# Changing a nanobody against a PRD domain-containing protein

The target is a PRD domain-containing protein from Avibacterium: MRLQQQLTFLLQRKLIDEEIVQWMLHIRDHLHTQWHADVESPQVFMLFNHFAMALGRIKRGYAAHPLAQEILAEMQSAVVFPQVFQRHIELMQLIPLAIPDSEQTHFMANIYALSLSQPQILD

The starting nanobody, numbered sequentially along its chain: QVQLQESGGGLVQPGGSLRLSCAASGTAFLSFLMGWYRQAPGKERELVASILDDGNAVYAESVEGRFTISRDNVKNTLYLQMNSLKPEDTAMYYCRDYGRNSWGQGTQVTVSS

Modelled complex:
């Protein structure tokens, strides 16, 4: 419910399109059924908002600057990073859009952050 | 524009090995995330393996333990070592650069007795 309201807002503002709405709903279902995430949590809402905004930006031809190199290196050195990477690959399979390297660093950071509050997503 | 060129395919007997290469061209290094896909006749293209710039890799269940993805970030080349090949591995193999959504034209692997 909260995600649908946010997606409607972003759509009305023309920050995303109907295609992105459908991709985000599929991602929510994947997180729920495959990752066992609490998809009504504030942490998942923050992740969804970031992904939707990023996809809209990418479709308009822009990309955020990459995650700071120090932060990326810290994340990649974490014991759980291989599992975070596997989840990232699952999401990349759901999104038929080219995701620039810089945006991928942020996608993985959001998955990593979610795993700190909901470690069951990495089981 | 990044162009990807696969090589190393061929005809091999069951139990044999092949090593595929994918060379990137242009002014950029390999993207952060690279992968190998394959497509058998009459089937959808499927992920075989993916590798991140730090060497972390993910494999399809059907190839885990038999295939090894690797990358050389100095030569900007992606590799797929395929061991213990089976007839089911027969397919056109494609290199993918995820960041640019670029694909190579493919290299044929045929495993036949």
């Amino acid at each position: 419910m909260r995600l649908q309201q946010q997606l409607t807002f972003l759509l009305q503002r023309k920050l995303i399109d109907e295609e992105i709405v459908q991709w985000m709903l599929h991602i929510r279902d994947h997180l729920h059924t495959q990752w066992h995430a609490d998809v009504e949590s504030p942490q998942v809402f923050m992740l969804f908002n970031h992904f939707a905004m990023a996809l809209g930006r990418i479709k308009r031809g822009y990309a955020a600057h990459p995650l700071a190199q120090e932060i990326l290196a810290e994340m990649q050195s974490a014991v759980v990073f291989p599992q975070v990477f596997q989840r990232h690959i699952e999401l990349m399979q759901l999104i038929p859009l080219a995701i620039p390297d810089s945006e991928q660093t942020h996608f993985m950071a959001n998955i990593y952050a979610l795993s700190l509050s909901q470690p069951q997503i990495l089981d | 524009q990044v162009q990807l060129q696969e090589s190393g395919g061929g005809l091999v007997q069951p139990g044999g090995s092949l090593r595929l290469s994918c060379a990137a061209s242009g002014t950029a290094f390999l993207s952060f995330l690279m992968g190998w896909y394959r497509q058998a006749p009459g089937k959808e293209r499927e992920l075989v393996a993916s590798i991140l710039d730090d060497g972390n890799a993910v494999y399809a269940e059907s190839v885990e333990g038999r295939f090894t993805i690797s990358r050389d970030n100095v030569k900007n080349t992606l590799y797929l070592q395929m061991n213990s090949l089976k007839p089911e591995d027969t397919a056109m193999y494609y290199c993918r650069d995820y960041g640019r959504n670029s694909w190579g034209q493919g290299t044929q692997v045929t495993v036949s007795s």

All structures and shifts in binding described here are computed predictions, not measurements.

## 1. Y98P

Is binding lower or higher after Y98P, in the binder's CDR3?

Prediction: Lower. Tyr98 rests against the target's Met92, whereas proline only grazes its Ala98 and Ile99. Proline probably lacks the reach, and may also constrain the loop. The starting design remains the incumbent.

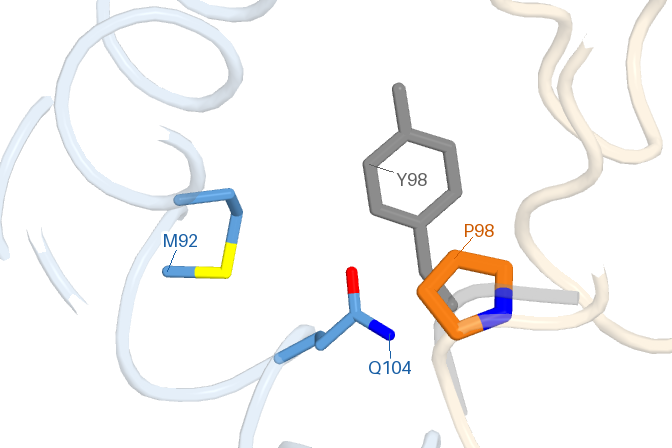
Y98P near target Met92 and Gln104, with the old side chain gray, the new one orange and target residues blue. Only one of the repeated predictions is pictured each time, with dashes for its possible hydrogen bonds; the text follows the consensus of the predictions, so the two can differ.

## 2. L33K

Does L33K, in CDR1, strengthen binding?

Prediction: No, binding gets far weaker. Leu33 sits against the target's Phe85, Ile89 and Gln104, while the lysine variant has no reliable modelled pose. Burying a charge on this largely nonpolar patch is probably costly.

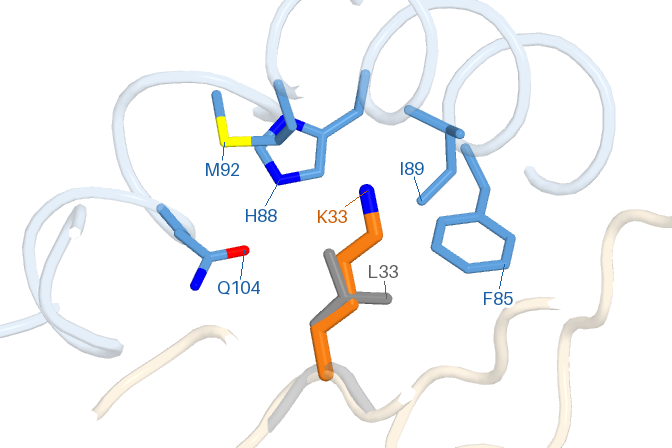
L33K laid onto the earlier design's pose, near target Phe85, Ile89 and Gln104.

## 3. F32L

Does F32L, in CDR1, leave the nanobody binding better or worse than the incumbent?

Prediction: Better. Phe32 touches the target's Leu72, Asp101, Gln104, Thr105 and Met108. Leucine keeps only the contact with Asp101, including a backbone hydrogen bond. Losing contacts does not explain a gain, though the ring may have been an awkward fit. This variant becomes the incumbent.

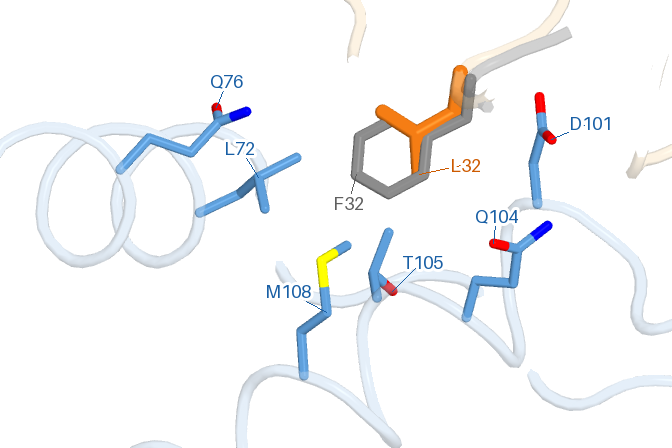
F32L among target Leu72, Asp101, Gln104, Thr105 and Met108.

## 4. A57V

Would A57V, in CDR2, hurt how the binder sticks to the target?

Prediction: No, likely no real effect. Alanine and valine both merely brush the target's Phe85, so the added bulk finds little use. The binder's Asp53 loses its hydrogen bond to target Gln76 at no apparent cost. Ala57 stays.

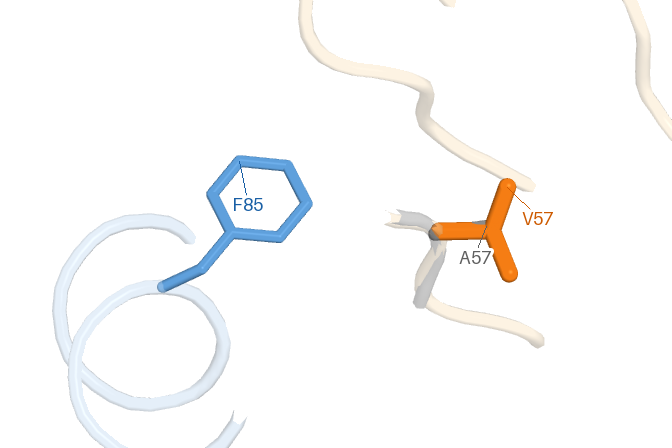
A57V beside target Phe85.

## 5. Y98F

Briefly: what does Y98F, in CDR3, do to binding?

Prediction: It impairs it greatly. In the incumbent, Tyr98 only skims the target's Ala98, Ile99 and Gln104, yet removing its hydroxyl leaves the complex without a dependable pose. Such light contacts do not account for the loss.

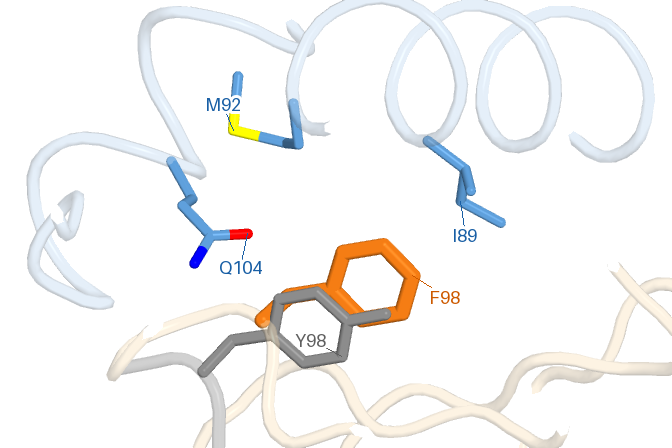
Y98F near target Ile89, Met92 and Gln104.

## 6. L33V

Is binding lower or higher after L33V, in CDR1?

Prediction: Higher. Valine keeps leucine's contact with the target's Phe85 and gives up those with Ile89 and Gln104. Meanwhile, the binder's framework Tyr37 gains a hydrogen bond to target Gln93. A shorter side chain that is still nonpolar, unlike lysine, may let the surfaces settle together. Val33 joins Leu32 in the incumbent.

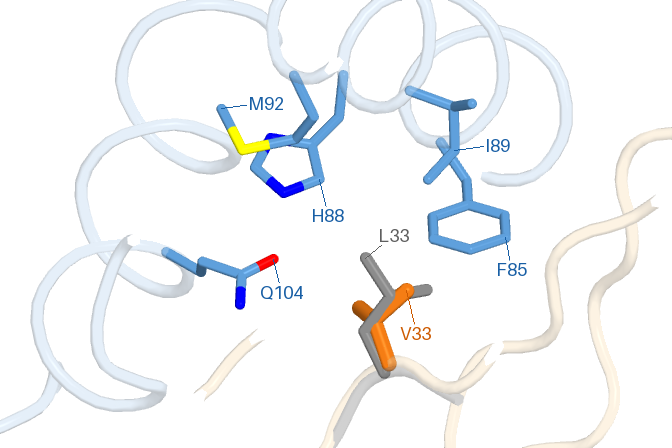
L33V near target Phe85, Ile89 and Gln104.

## 7. Y98F

With Val33 now in place, does Y98F strengthen binding?

Prediction: No, binding gets weaker. Both rings lie against the target's Met92, but the variant loses the hydrogen bond from binder Tyr37 to target Gln93. Since phenylalanine fares worse in both backgrounds, the hydroxyl seems to matter, perhaps by helping to position the binder.

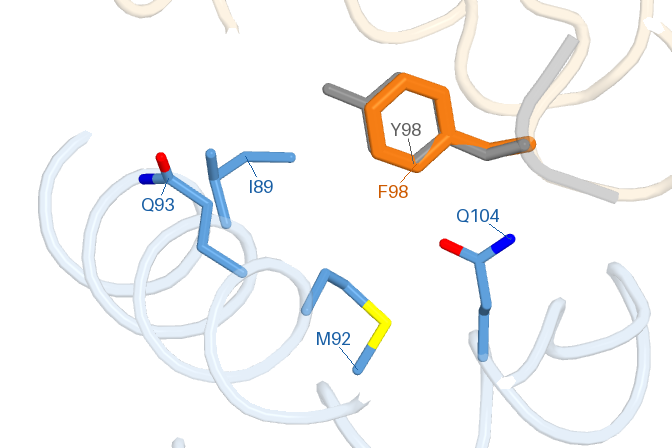
Y98F near target Ile89, Met92 and Gln93.

## 8. I51L

Does I51L, in CDR2, leave binding better or worse than the incumbent's?

Prediction: Far worse. Ile51 hardly reaches the target's Phe85, yet swapping it for its isomer yields no trustworthy pose. Isoleucine's branched shape may support CDR2 from within the nanobody.

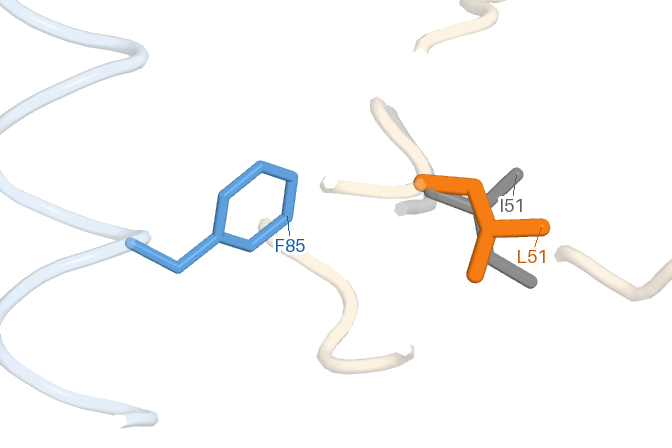
I51L laid onto the earlier design's pose, near target Phe85.

## 9. D53E

Would D53E, in CDR2, hurt binding?

Prediction: No, it should make little difference. Asp53 hydrogen-bonds to the target's Gln76, while the longer glutamate finds no lasting partner. As with A57V, that bond looks dispensable, perhaps because water can replace it. Asp53 stays.

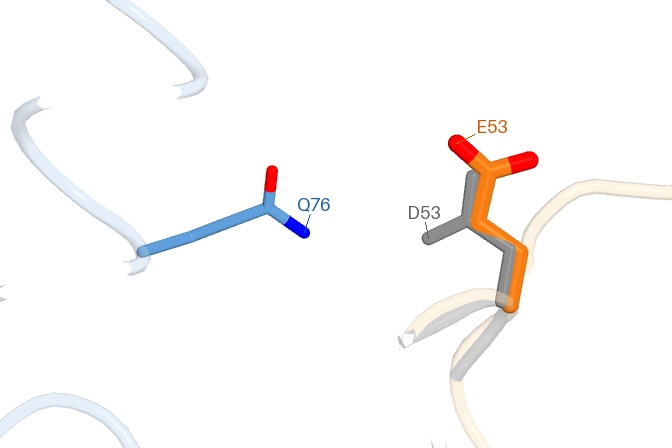
D53E beside target Gln76.

## 10. N56L

Briefly: how does N56L, in CDR2, affect binding?

Prediction: No appreciable effect. Asn56 touches the target's Pro82 and Phe85, and leucine adds Phe81, while the bond from binder Asp53 to target Gln76 disappears. Leucine suits these nonpolar rings chemically but brings no net gain, so Asn56 stays.

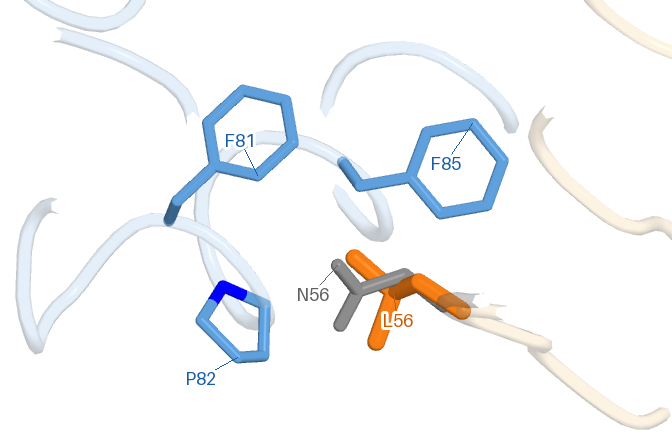
N56L near target Phe81, Pro82 and Phe85.

## 11. N101G

Is binding lower or higher after N101G, in CDR3?

Prediction: Higher. The binder's Asn101 presses against the target's Ala98, which glycine scarcely touches. No new contact explains the gain; dropping the side chain may relieve crowding or let the loop bend more comfortably. Gly101 joins the incumbent.

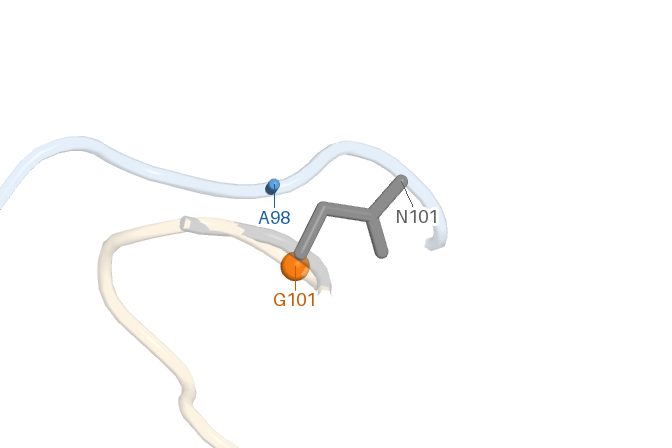
N101G beside target Ala98.

## 12. G101R

Does G101R, at the same position, strengthen binding?

Prediction: No, it weakens it. Arginine, like glycine, only grazes the target's Ala98. A new backbone-to-backbone hydrogen bond between binder Tyr98 and target Ile99 does not rescue the variant. With both asparagine and arginine behind glycine, this position seems to favor minimal bulk or a flexible backbone.

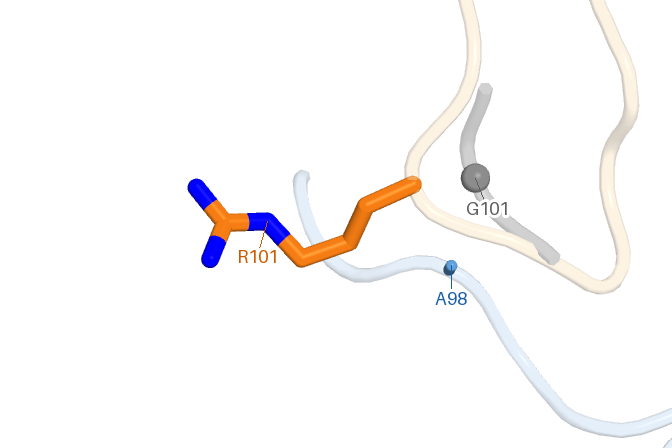
G101R beside target Ala98.

## 13. I51K

Does I51K, in CDR2, leave binding better or worse than the incumbent's?

Prediction: Far worse. Lysine has as little contact with the target's Phe85 as isoleucine does, but other binder residues let go: Asp54 loses its hydrogen bond to target Gln76, and Val58 its contact with target Ile89. This fits the idea that Ile51 holds CDR2 in shape.

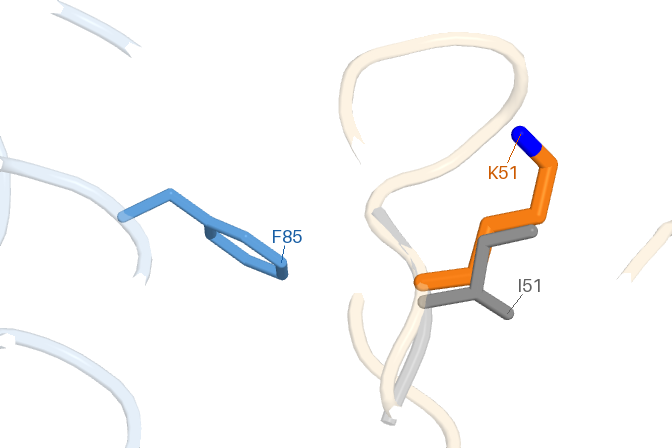
I51K near target Phe85.

## 14. G99D

Would G99D, in CDR3, hurt binding?

Prediction: Yes, it is expected to hurt badly. The binder's Gly99 skims the target from Ala98 through Asp101, and at Gln104. Aspartate presses on target Pro100 and Asp101 and hydrogen-bonds to the latter's backbone, but it also brings two negative charges close together. Repulsion may contribute, as may crowding or the loss of glycine's flexibility.

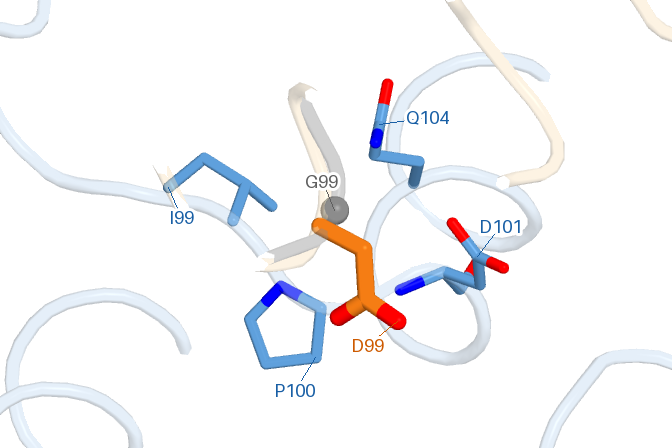
G99D near target Ile99, Pro100, Asp101 and Gln104.

## 15. L52G

Briefly: what does L52G, in CDR2, mean for binding?

Prediction: It impairs it severely. Leu52 nestles against the target's Phe81 and Phe85, whereas glycine only brushes Phe85 and Ile89. The binder's Ser50 shifts from target Ile89 to a hydrogen bond with Gln93, and its Val33 picks up Ile89. Binder Asp54 and Asn56 lose their holds on target Gln76 and Phe81, respectively. Leucine probably anchors the loop by covering the aromatic rings.

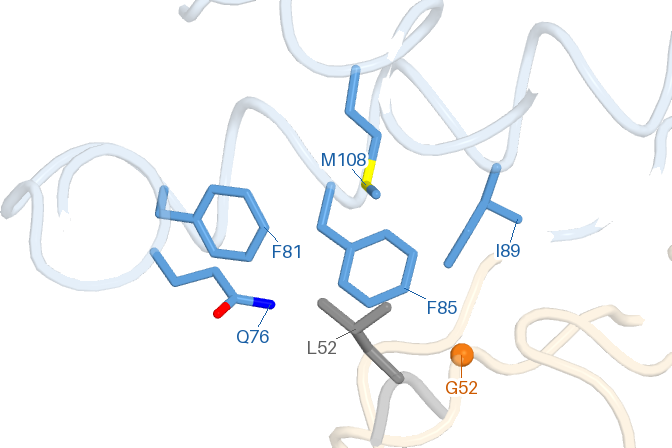
L52G near target Gln76, Phe81, Phe85 and Ile89.

## 16. V58S

Is binding lower or higher after V58S, in CDR2?

Prediction: Lower. Val58 lies across the target's Phe85, Gln86 and Ile89. Serine trades this for a hydrogen bond to Gln86, and binder Tyr98 also loses touch with target Ile89. The polar bond apparently cannot repay the lost hydrophobic packing.

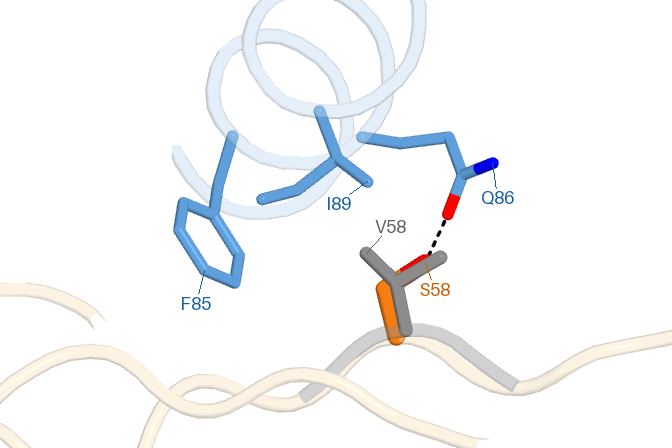
V58S near target Phe85, Gln86 and Ile89.

## 17. G99L

Does G99L, in CDR3, strengthen binding?

Prediction: No, binding gets far weaker. Glycine fits lightly alongside the target's loop at Pro100, but with leucine no credible pose emerges. Leucine is uncharged, so repulsion cannot explain both this result and aspartate's. Tight space or a backbone shape that needs glycine would fit both.

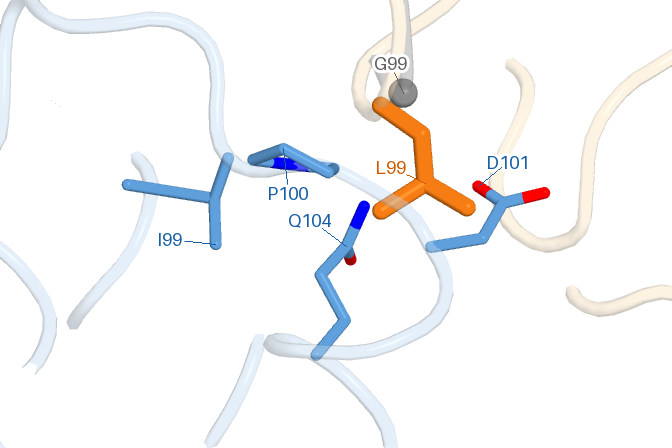
G99L laid onto the earlier design's pose, near target Ile99, Pro100, Asp101 and Gln104.

## 18. I51M

Does I51M, in CDR2, leave binding better or worse than the incumbent's?

Prediction: Far worse. Ile51 has only a glancing contact with the target's Phe85, yet the methionine variant cannot be placed with confidence. As leucine and lysine also fare badly, the position seems to need isoleucine's particular shape, not just a hydrophobic side chain.

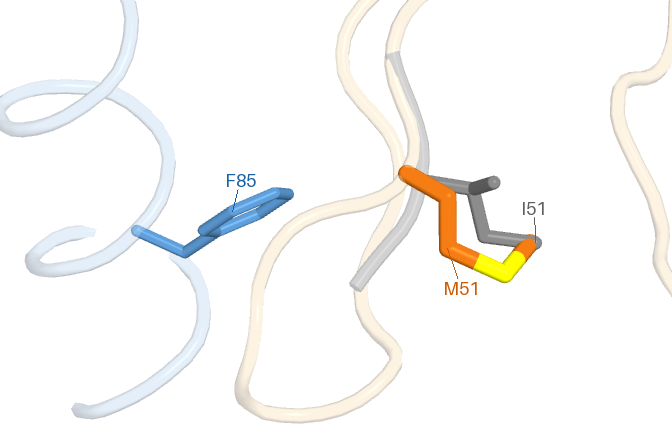
I51M laid onto the earlier design's pose, near target Phe85.

## What this target wants from a binder

The best design carries F32L, L33V and N101G. It is predicted to bind far better than the start, through a confidently modelled interface.

Its sequence: QVQLQESGGGLVQPGGSLRLSCAASGTAFLSLVMGWYRQAPGKERELVASILDDGNAVYAESVEGRFTISRDNVKNTLYLQMNSLKPEDTAMYYCRDYGRGSWGQGTQVTVSS

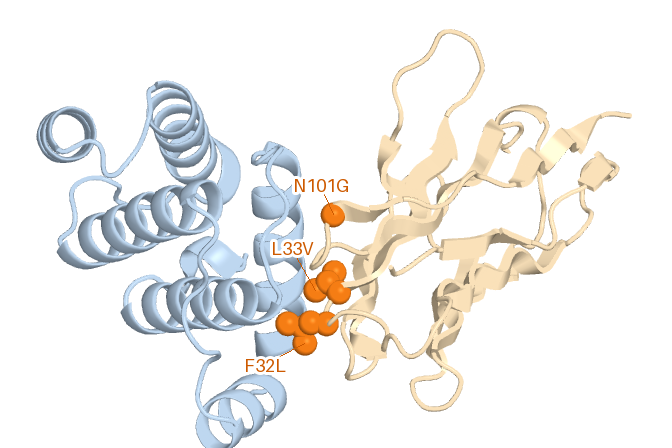
The whole final complex, with the target pale blue, the binder pale orange and side chains that differ from the start as orange spheres.

The predictions favor nonpolar cover for the target's helical face at Phe81, Phe85, Ile89 and Met92. The binder supplies it through Leu52, Val58, a compact Val33 and Tyr98, where the hydroxyl is worth keeping along with the ring. At binder position 32, leucine is preferred to phenylalanine and retains the backbone hydrogen bond to target Asp101.

Polar contacts complete the interface: binder Tyr37 bonds to target Gln93, and binder Asp53 and Asp54 to target Gln76. The Asp53 bond appears optional, and binder positions 53, 56 and 57 tolerate the changes tried.

The predictions also favor keeping the binder's Ile51, and glycine at its positions 99 and 101, although these hardly touch the target. They argue against lysine at 33, against stripping the hydrophobic side chains from 52 or 58, and against adding bulk where CDR3 passes the target's loop from Ala98 to Pro100. Every retained change makes a side chain smaller, which suggests that fit matters more here than extra contact.